Student: A glutamine sits in a loop at this site, among acidic and hydrophobic neighbours. The target is the nucleoid-associated protein MCYN_0834 from Mycoplasmatota, and the design is a 90-residue minibinder.

Target sequence: MNPELIKRLKSMQKELETKQAELESKEFVVEKQGIKMTALGSREIQNIELDEILIDPEDKELLQDLLVVAFNELMDKIQEAQEELTPNNMPGGFPF

Starting binder: PGPSERERIKAEKAKLLIEILVLLSQIRVALKAKEEVAGGARLERVKRKKGELSALKKRFVRLAEGNPSVEELQRLKEDLEALKREVEGI

Co-folded model of the target and the binder:
Amino acid sequence: MNPELIKRLKSMQKELETKQAELESKEFVVEKQGIKMTALGSREIQNIELDEILIDPEDKELLQDLLVVAFNELMDKIQEAQEELTPNNMPGGFPF
Amino acid sequence: PGPSERERIKAEKAKLLIEILVLLSQIRVALKAKEEVAGGARLERVKRKKGELSALKKRFVRLAEGNPSVEELQRLKEDLEALKREVEGI
């Protein structure tokens, strides 16, 4: 591999690492059926807000079901953003 | 639809979602109260209506898995309003 190609690959790797770090600190939000859930691109949950009507000790199943829906959608949004960081011209692609 | 139409649709969906949540709670509370005092045939009616409420809750959760239209939410609200009237008649 020639020296100029190696230099370009290292510069591209550094740019991807910067974009990955930016993504991991980015907020993602889902609002579904009285639930608002916020996570970082690192998948760390930051906040969950619930409409007060969902807080019912005698109907916990509705709250549980809606939480699952909101969480899965939030993880899907983060996954889609992570997949956008996988460039076709990088040898071996992004680590995951 | 244009930008103001999209805002109107979002506002209508938000209103319908709140109304649906309120109806679900009202019907559950009404059924609990009726069950505490019902016997015989009335208790069997209460149990059937509890089953119908459960099915409508599952439909509401299924709608949350997608992007429900105003019409889908309106129809669910109408079905809940009908169930509420039936429960009140027990």
């Amino acid at each position: 591999m020639n020296p100029e190609l190696i230099k370009r690959l290292k510069s591209m790797q550094k740019e991807l690492e910067t974009k990955q770090a930016e993504l991991e600190s980015k907020e993602f939000v889902v609002e579904k059926q009285g639930i608002k859930m916020t996570a970082l691109g690192s998948r760390e949950i930051q906040n969950i807000e619930l409409d007060e009507i969902l807080i019912d000790p005698e109907d916990k199943e509705l709250l549980q079901d809606l939480l699952v829906v909101a969480f899965n959608e939030l993880m899907d949004k983060i996954q889609e953003a992570q997949e956008e960081l996988t460039p076709n011209n990088m040898p071996g692609g992004f680590p995951f | 639809p244009g930008p103001s139409e999209r805002e109107r649709i979002k506002a209508e969906k938000a209103k319908l979602l709140i109304e649906i949540l309120v109806l679900l709670s009202q019907i559950r509370v009404a059924l609990k109260a009726k069950e505490e005092v019902a016997g015989g045939a009335r208790l069997e009616r209460v149990k059937r209506k509890k089953g119908e409420l459960s099915a409508l809750k599952k439909r509401f959760v299924r709608l949350a898995e997608g992007n429900p239209s105003v019409e889908e939410l309106q129809r669910l609200k109408e079905d809940l309003e009908a169930l509420k009237r039936e429960v009140e008649g027990i």

How do they meet?

Tutor: Every structure and binding outcome here is computed, and none is measured. That glutamine is target Gln33. The binder's first helix lies against target Ile53, Leu54 and an acidic loop carrying Asp56, Glu58 and Asp59. Its second helix and the following loop reach target Lys32, Gln33, Asp59, Asp65 and Val69. Each mutant is compared with the baseline, the best design so far.

Student: Binder Leu17, in the first helix, only grazes target Gln33. What about aspartate in place of Leu17?

Tutor: That is a large predicted gain, and it becomes the baseline. Asp17 packs against target Gln33 and hydrogen-bonds to its backbone and side chain, while binder Ile18 meets target Asp51. The carboxylate probably satisfies polar groups that leucine cannot.

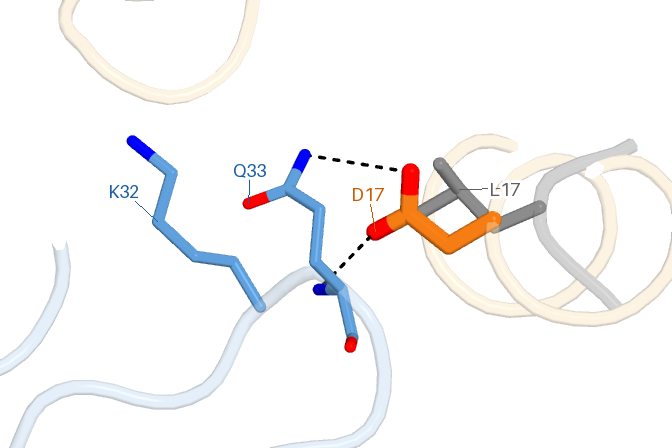
Aspartate (orange) in place of binder Leu17 (gray), with target Lys32 and Gln33 (blue). Each close-up shows one of several predicted models, with close polar atoms joined by dashes; only those that persist from model to model count as bonds in the text.

Student: Binder Arg28 pairs with target Asp56 and Glu58, and binder Lys57 touches target Asp59 and Leu62. What about asparagine in place of Arg28 and arginine in place of Lys57?

Tutor: The modelled interaction gets weaker. Arg57 keeps the lysine's contacts, but Asn28 forms no salt bridges, and binder Asp17 loses its bond to the target glutamine's side chain. The missing charge is a plausible cause, though the mutations are not separated.

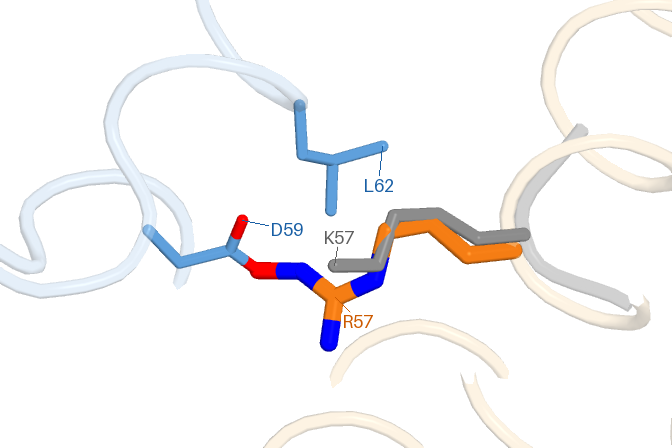
Arginine in place of binder Lys57, with target Asp59 and Leu62.

Student: And tryptophan in place of Glu65, which rests on target Val69 from the second helix?

Tutor: The prediction hardly moves, so the baseline stays. Trp65 spreads over target Val68, Val69 and Asn72, but binder Asp17 again loses that side-chain bond. The effects may cancel.

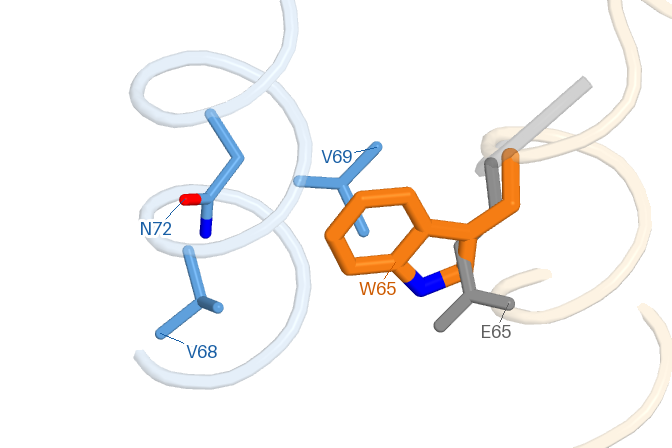
Tryptophan in place of binder Glu65, with target Val68, Val69 and Asn72.

Student: In the first helix, Ser25 brushes target Ile53 and Asp56, near the salt bridges of binder Arg28. What about lysine in place of both Ser25 and Arg28?

Tutor: The modelled interaction gets stronger, and both mutations carry forward. Lys25 lies against target Ile53, and Lys28 keeps the bridges to target Asp56 and Glu58. Extra packing and positive charge near the acidic loop may help, but neither mutation can be credited alone.

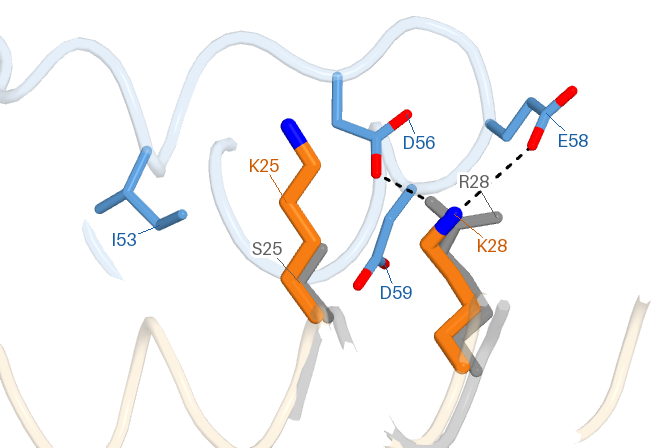
Lysines in place of binder Ser25 and Arg28, with target Ile53, Asp56, Glu58 and Asp59.

Student: Binder Asp17 bonds to target Gln33, and the backbone of binder Gly66, in the loop, bonds to target Lys32. What about histidine in place of Asp17 and aspartate in place of Gly66?

Tutor: A large predicted loss follows. His17 touches the glutamine without hydrogen bonding, and Asp66 has no lasting contact. Either missing link could be responsible.

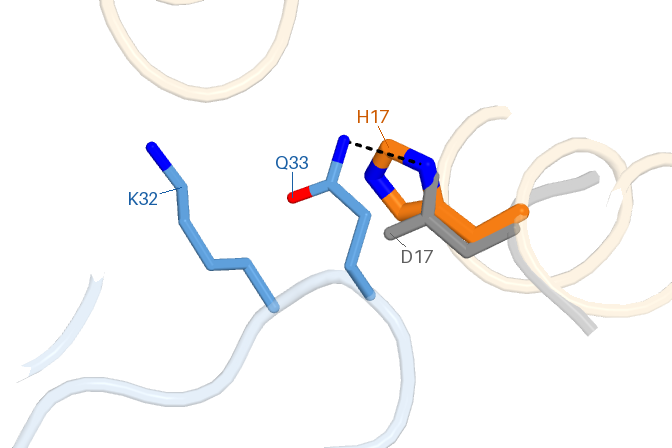
Histidine in place of binder Asp17, with target Lys32 and Gln33.

Student: Suppose we put leucine in place of Asp17, the partner of target Gln33, and alanine in place of Lys57, which bridges to target Asp59?

Tutor: The modelled interaction gets much weaker. No reliable bound arrangement emerges, so there are no contacts to interpret.

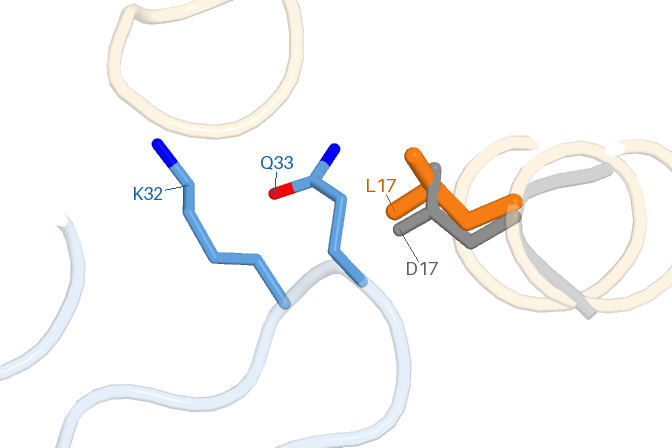
Leucine in place of binder Asp17, laid onto the earlier design's pose, with target Lys32 and Gln33.

Student: What about leucine in place of Asp17 alone, facing the same glutamine?

Tutor: It is a predicted loss, though a smaller one. Leu17 touches target Gln33, but its side chain cannot hydrogen-bond. The milder result suggests that removing binder Lys57 adds its own cost in the double mutant.

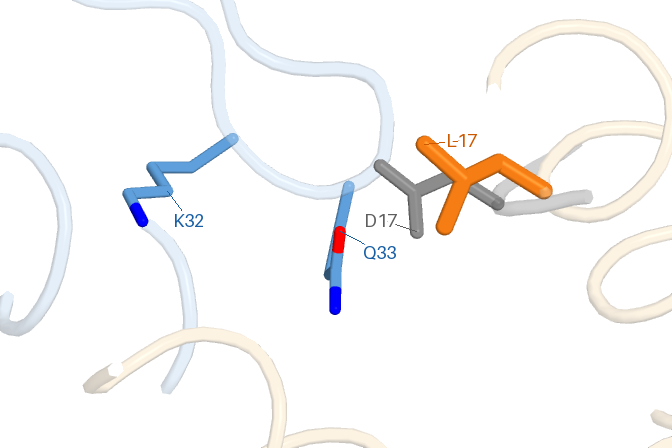
Leucine in place of binder Asp17, with target Lys32 and Gln33.

Student: Binder Arg48, in the second helix, has no regular partner on the target. What does glutamate in place of Arg48 do?

Tutor: The modelled interaction is essentially unchanged. Glu48 finds no partner either, so the charge reversal is probably too remote to matter.

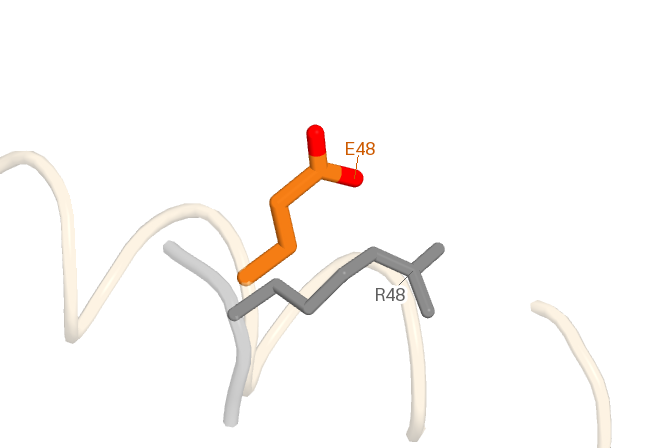
Glutamate in place of binder Arg48, with no target residue near enough to draw.

Student: Binder Ile18 touches target Asp51, and binder Leu21 sits against target Ile53 and Leu54. What about valine in place of Ile18 and phenylalanine in place of Leu21?

Tutor: Together they give a predicted loss. Val18 loses its contact. Phe21 additionally reaches target Gln33, Leu62 and Leu66, but binder Asp17 loses its bond to the glutamine's backbone. The ring may crowd the site, or valine may be too short.

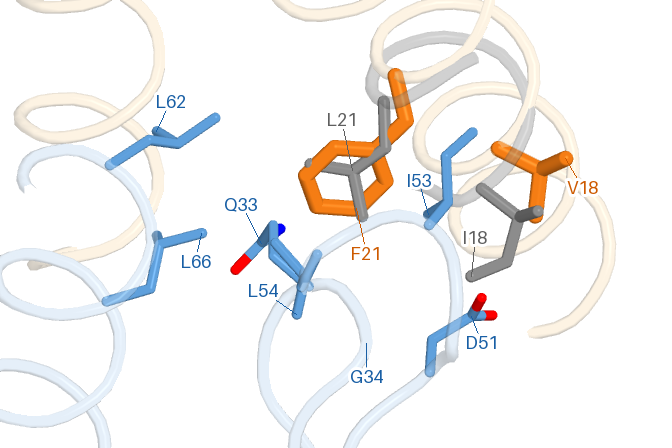
Valine in place of binder Ile18 and phenylalanine in place of Leu21, with target Gln33, Asp51, Ile53 and Leu54.

Student: And lysine in place of Leu21, on that hydrophobic patch, with leucine in place of Glu65, beside target Val69?

Tutor: The predicted loss is large, and the binder has no dependable placement. Burying a charge among hydrophobic side chains is a likely penalty, but no contacts are available to support that.

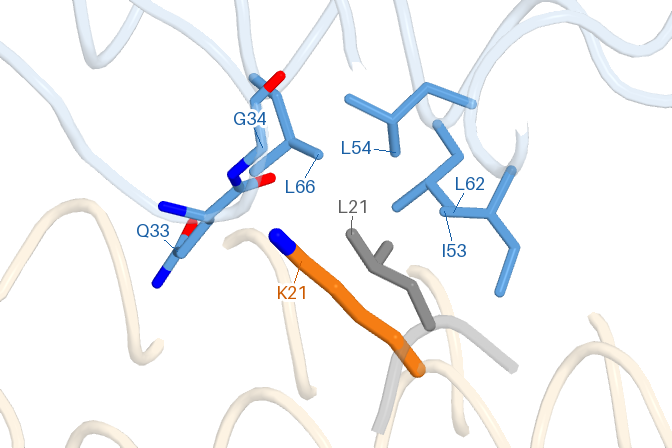
Lysine in place of binder Leu21, with target Ile53, Leu54, Leu62 and Leu66.

Student: Binder Ala64, late in the second helix, touches target Gln33 and bonds through its backbone to target Lys32. What about glycine in place of Ala64?

Tutor: The modelled interaction gets much stronger, making this the baseline. Gly64 keeps the bond, and the backbone of binder Phe60 gains one to target Gln33, although binder Glu65 slips off target Val69. Removing the methyl group probably lets the glutamine settle against the helix.

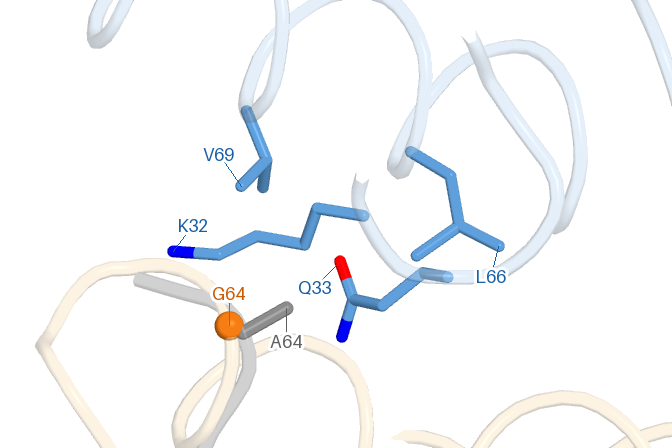
Glycine in place of binder Ala64, with target Lys32, Gln33, Leu66 and Val69.

Student: What about tyrosine in place of Phe60, which both bonds to target Gln33 and packs against it?

Tutor: There is no appreciable predicted change. Tyr60 makes the same contacts, and its hydroxyl appears to add nothing.

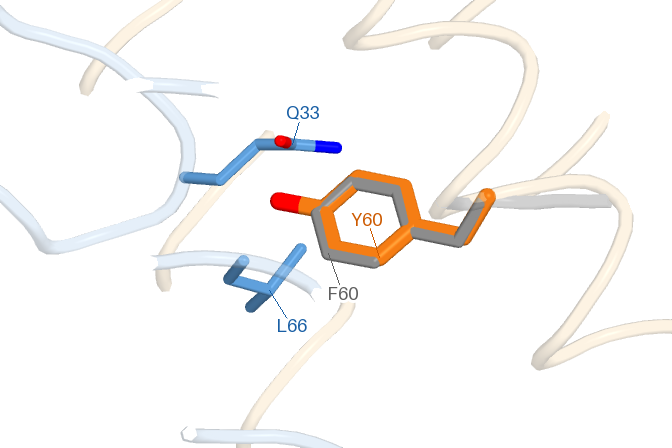
Tyrosine in place of binder Phe60, with target Gln33 and Leu66.

Student: In this baseline, binder Asp17 bonds to the backbone of target Gln33. How does leucine in place of Asp17 fare here?

Tutor: It brings a large predicted loss. Leu17 still touches the glutamine, but the bond disappears, as does packing elsewhere against target Asp51, Leu54 and Leu62. Aspartate seems to help position the wider interface.

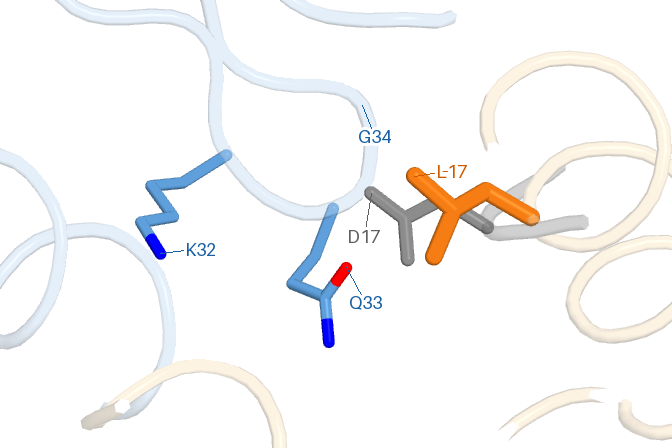
Leucine in place of binder Asp17, with target Lys32, Gln33 and Gly34.

Student: And tyrosine in place of Leu24, a first-helix residue that only skims target Leu62?

Tutor: The prediction stays about level. Tyr24 hydrogen-bonds to target Asp59 and lies against it and Leu62. Meanwhile binder Lys28 trades its salt bridge with target Glu58 for a bond to that residue's backbone, perhaps offsetting any benefit.

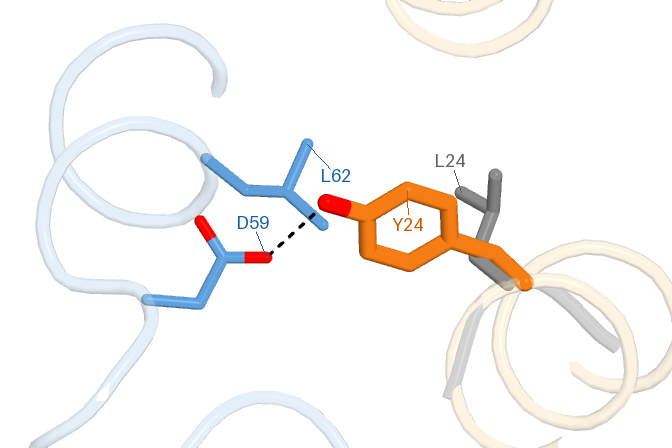
Tyrosine in place of binder Leu24, with target Asp59 and Leu62.

Student: What about phenylalanine in place of Leu21, against target Ile53 and Leu54, with tryptophan in place of Gly64, which bonds to target Lys32?

Tutor: The modelled interaction gets far weaker. Both rings touch more of the target, with Trp64 reaching target Ile35, Leu66 and Val69, yet binder Asp17 loses its bond to target Gln33. The added bulk probably displaces the binder.

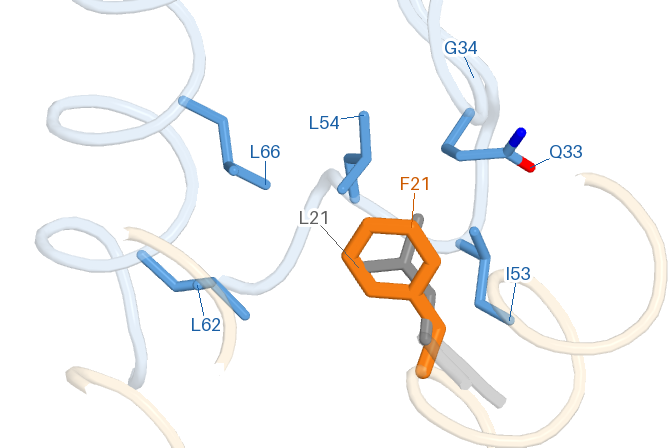
Phenylalanine in place of binder Leu21, with target Gln33, Ile53, Leu54, Leu62 and Leu66.

Student: Take leucine in place of Asp17, at target Gln33, with asparagine in place of Glu65, now scarcely touching target Val69. What happens?

Tutor: The result is a large predicted loss. Leu17 and Asn65 make only glancing contact with those residues. Leucine alone has a similar effect on this baseline, so it likely accounts for the result.

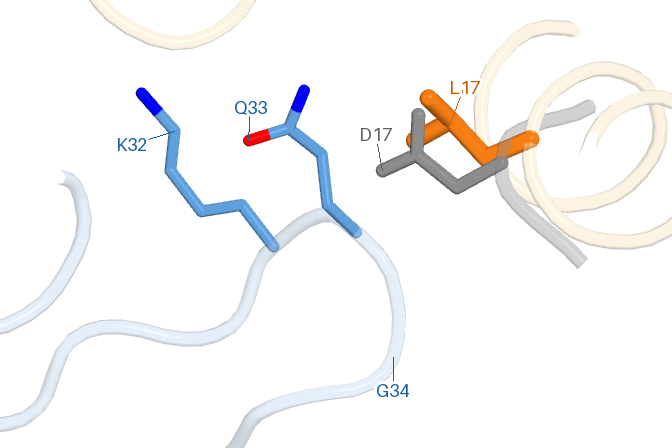
Leucine in place of binder Asp17, with target Lys32, Gln33 and Gly34.

Student: How about glutamine in place of Leu21, on target Ile53 and Leu54, plus alanine in place of Gly64, by target Lys32?

Tutor: That makes the modelled interaction much weaker. Gln21 keeps the packing and bonds to the backbone of target Gln33, but binder Asp17 and Phe60 lose their bonds to that residue. The restored methyl probably contributes, given the earlier comparison, while the share due to Gln21 is unclear.

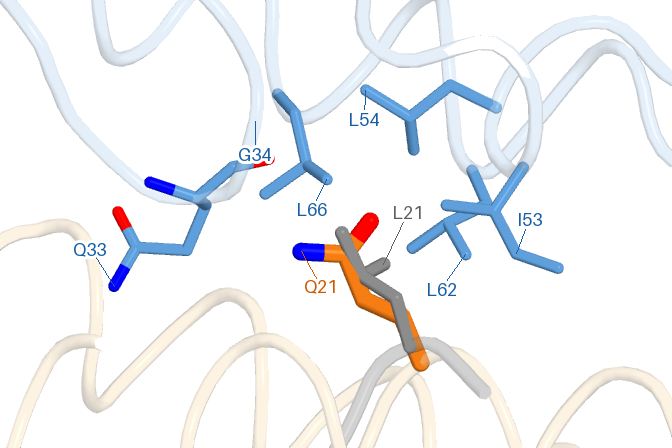
Glutamine in place of binder Leu21, with target Gln33, Ile53 and Leu54.

Student: And phenylalanine in place of Leu21 by itself, on the same hydrophobic pair?

Tutor: It gives a predicted loss. The ring again adds target Gln33, Leu62 and Leu66, but binder Lys25 and Lys57 lose their packing, suggesting a poorer fit. The loss is greater when binder Trp64 accompanies it, so tryptophan appears to carry a separate cost.

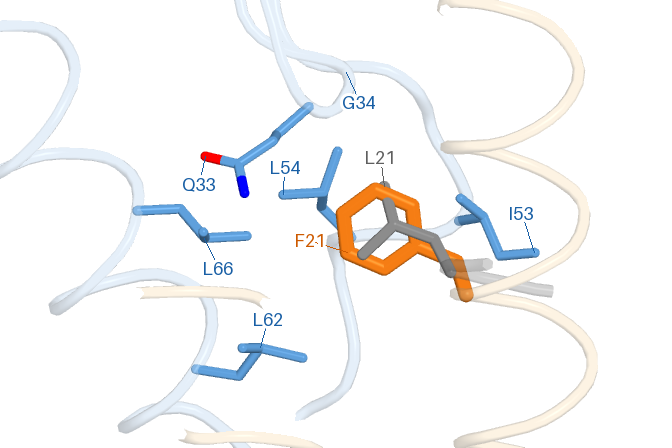
Phenylalanine in place of binder Leu21, with target Gln33, Ile53, Leu54, Leu62 and Leu66.

Student: Binder Lys10, early in the first helix, just reaches target Glu31. What about tyrosine in place of Lys10?

Tutor: Predicted binding is about the same. Tyr10 rests against target Glu31 and hydrogen-bonds to it, and the contacts do not explain why this brings no benefit.

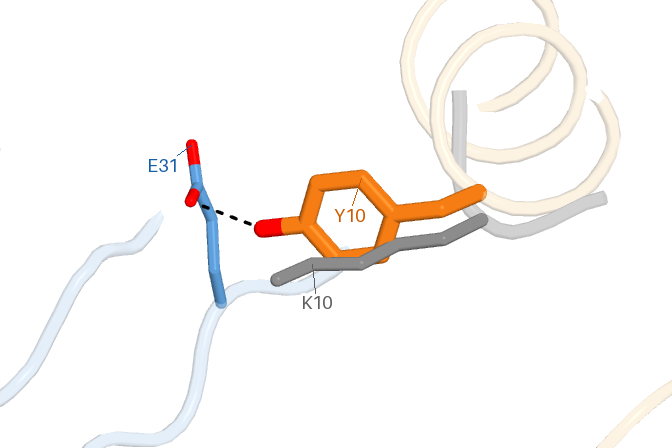
Tyrosine in place of binder Lys10, with target Glu31.

Student: Which design comes out best overall?

Tutor: It has aspartate in place of Leu17, lysine in place of both Ser25 and Arg28, and glycine in place of Ala64. It shows a large predicted gain over the start, with a confidently modelled interface.

Its sequence: PGPSERERIKAEKAKLDIEILVLLKQIKVALKAKEEVAGGARLERVKRKKGELSALKKRFVRLGEGNPSVEELQRLKEDLEALKREVEGI

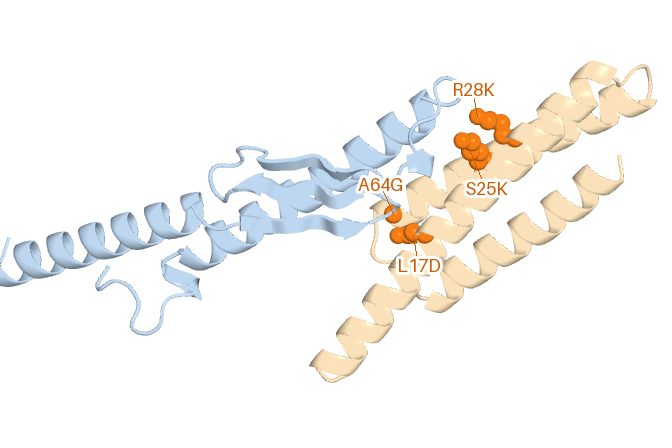
The whole final complex, with the target pale blue, the binder pale orange and side chains that differ from the start as orange spheres.

Student: So what does this target want from a binder?

Tutor: The predictions favor a close polar fit around target Lys32 and Gln33. On the binder, that means aspartate at 17 to accept a hydrogen bond, glycine at 64 to leave room, and backbone bonds from Phe60, Gly64 and Gly66. Tyrosine serves about equally at 60.

For the hydrophobic patch at target Ile53 and Leu54, they favor leucine at binder position 21, flanked by Val22 and Lys25. Binder Ile18 and Val61 add packing against target Asp51 and Asp65, respectively. The target's acidic loop appears to suit long, positive side chains, supplied by binder Lys28, Lys32 and Lys57.

The predictions argue against leucine at 17, phenylalanine at 21 and added bulk at 64. Less certainly, because the evidence comes from paired mutations, they also disfavor polar residues at 21 and removing the charge at 28 or 57. Aromatic rings at 10, 24 or 65 add contacts without a predicted gain, so preserving the hydrogen bonds around target Gln33 appears to matter more than covering extra surface.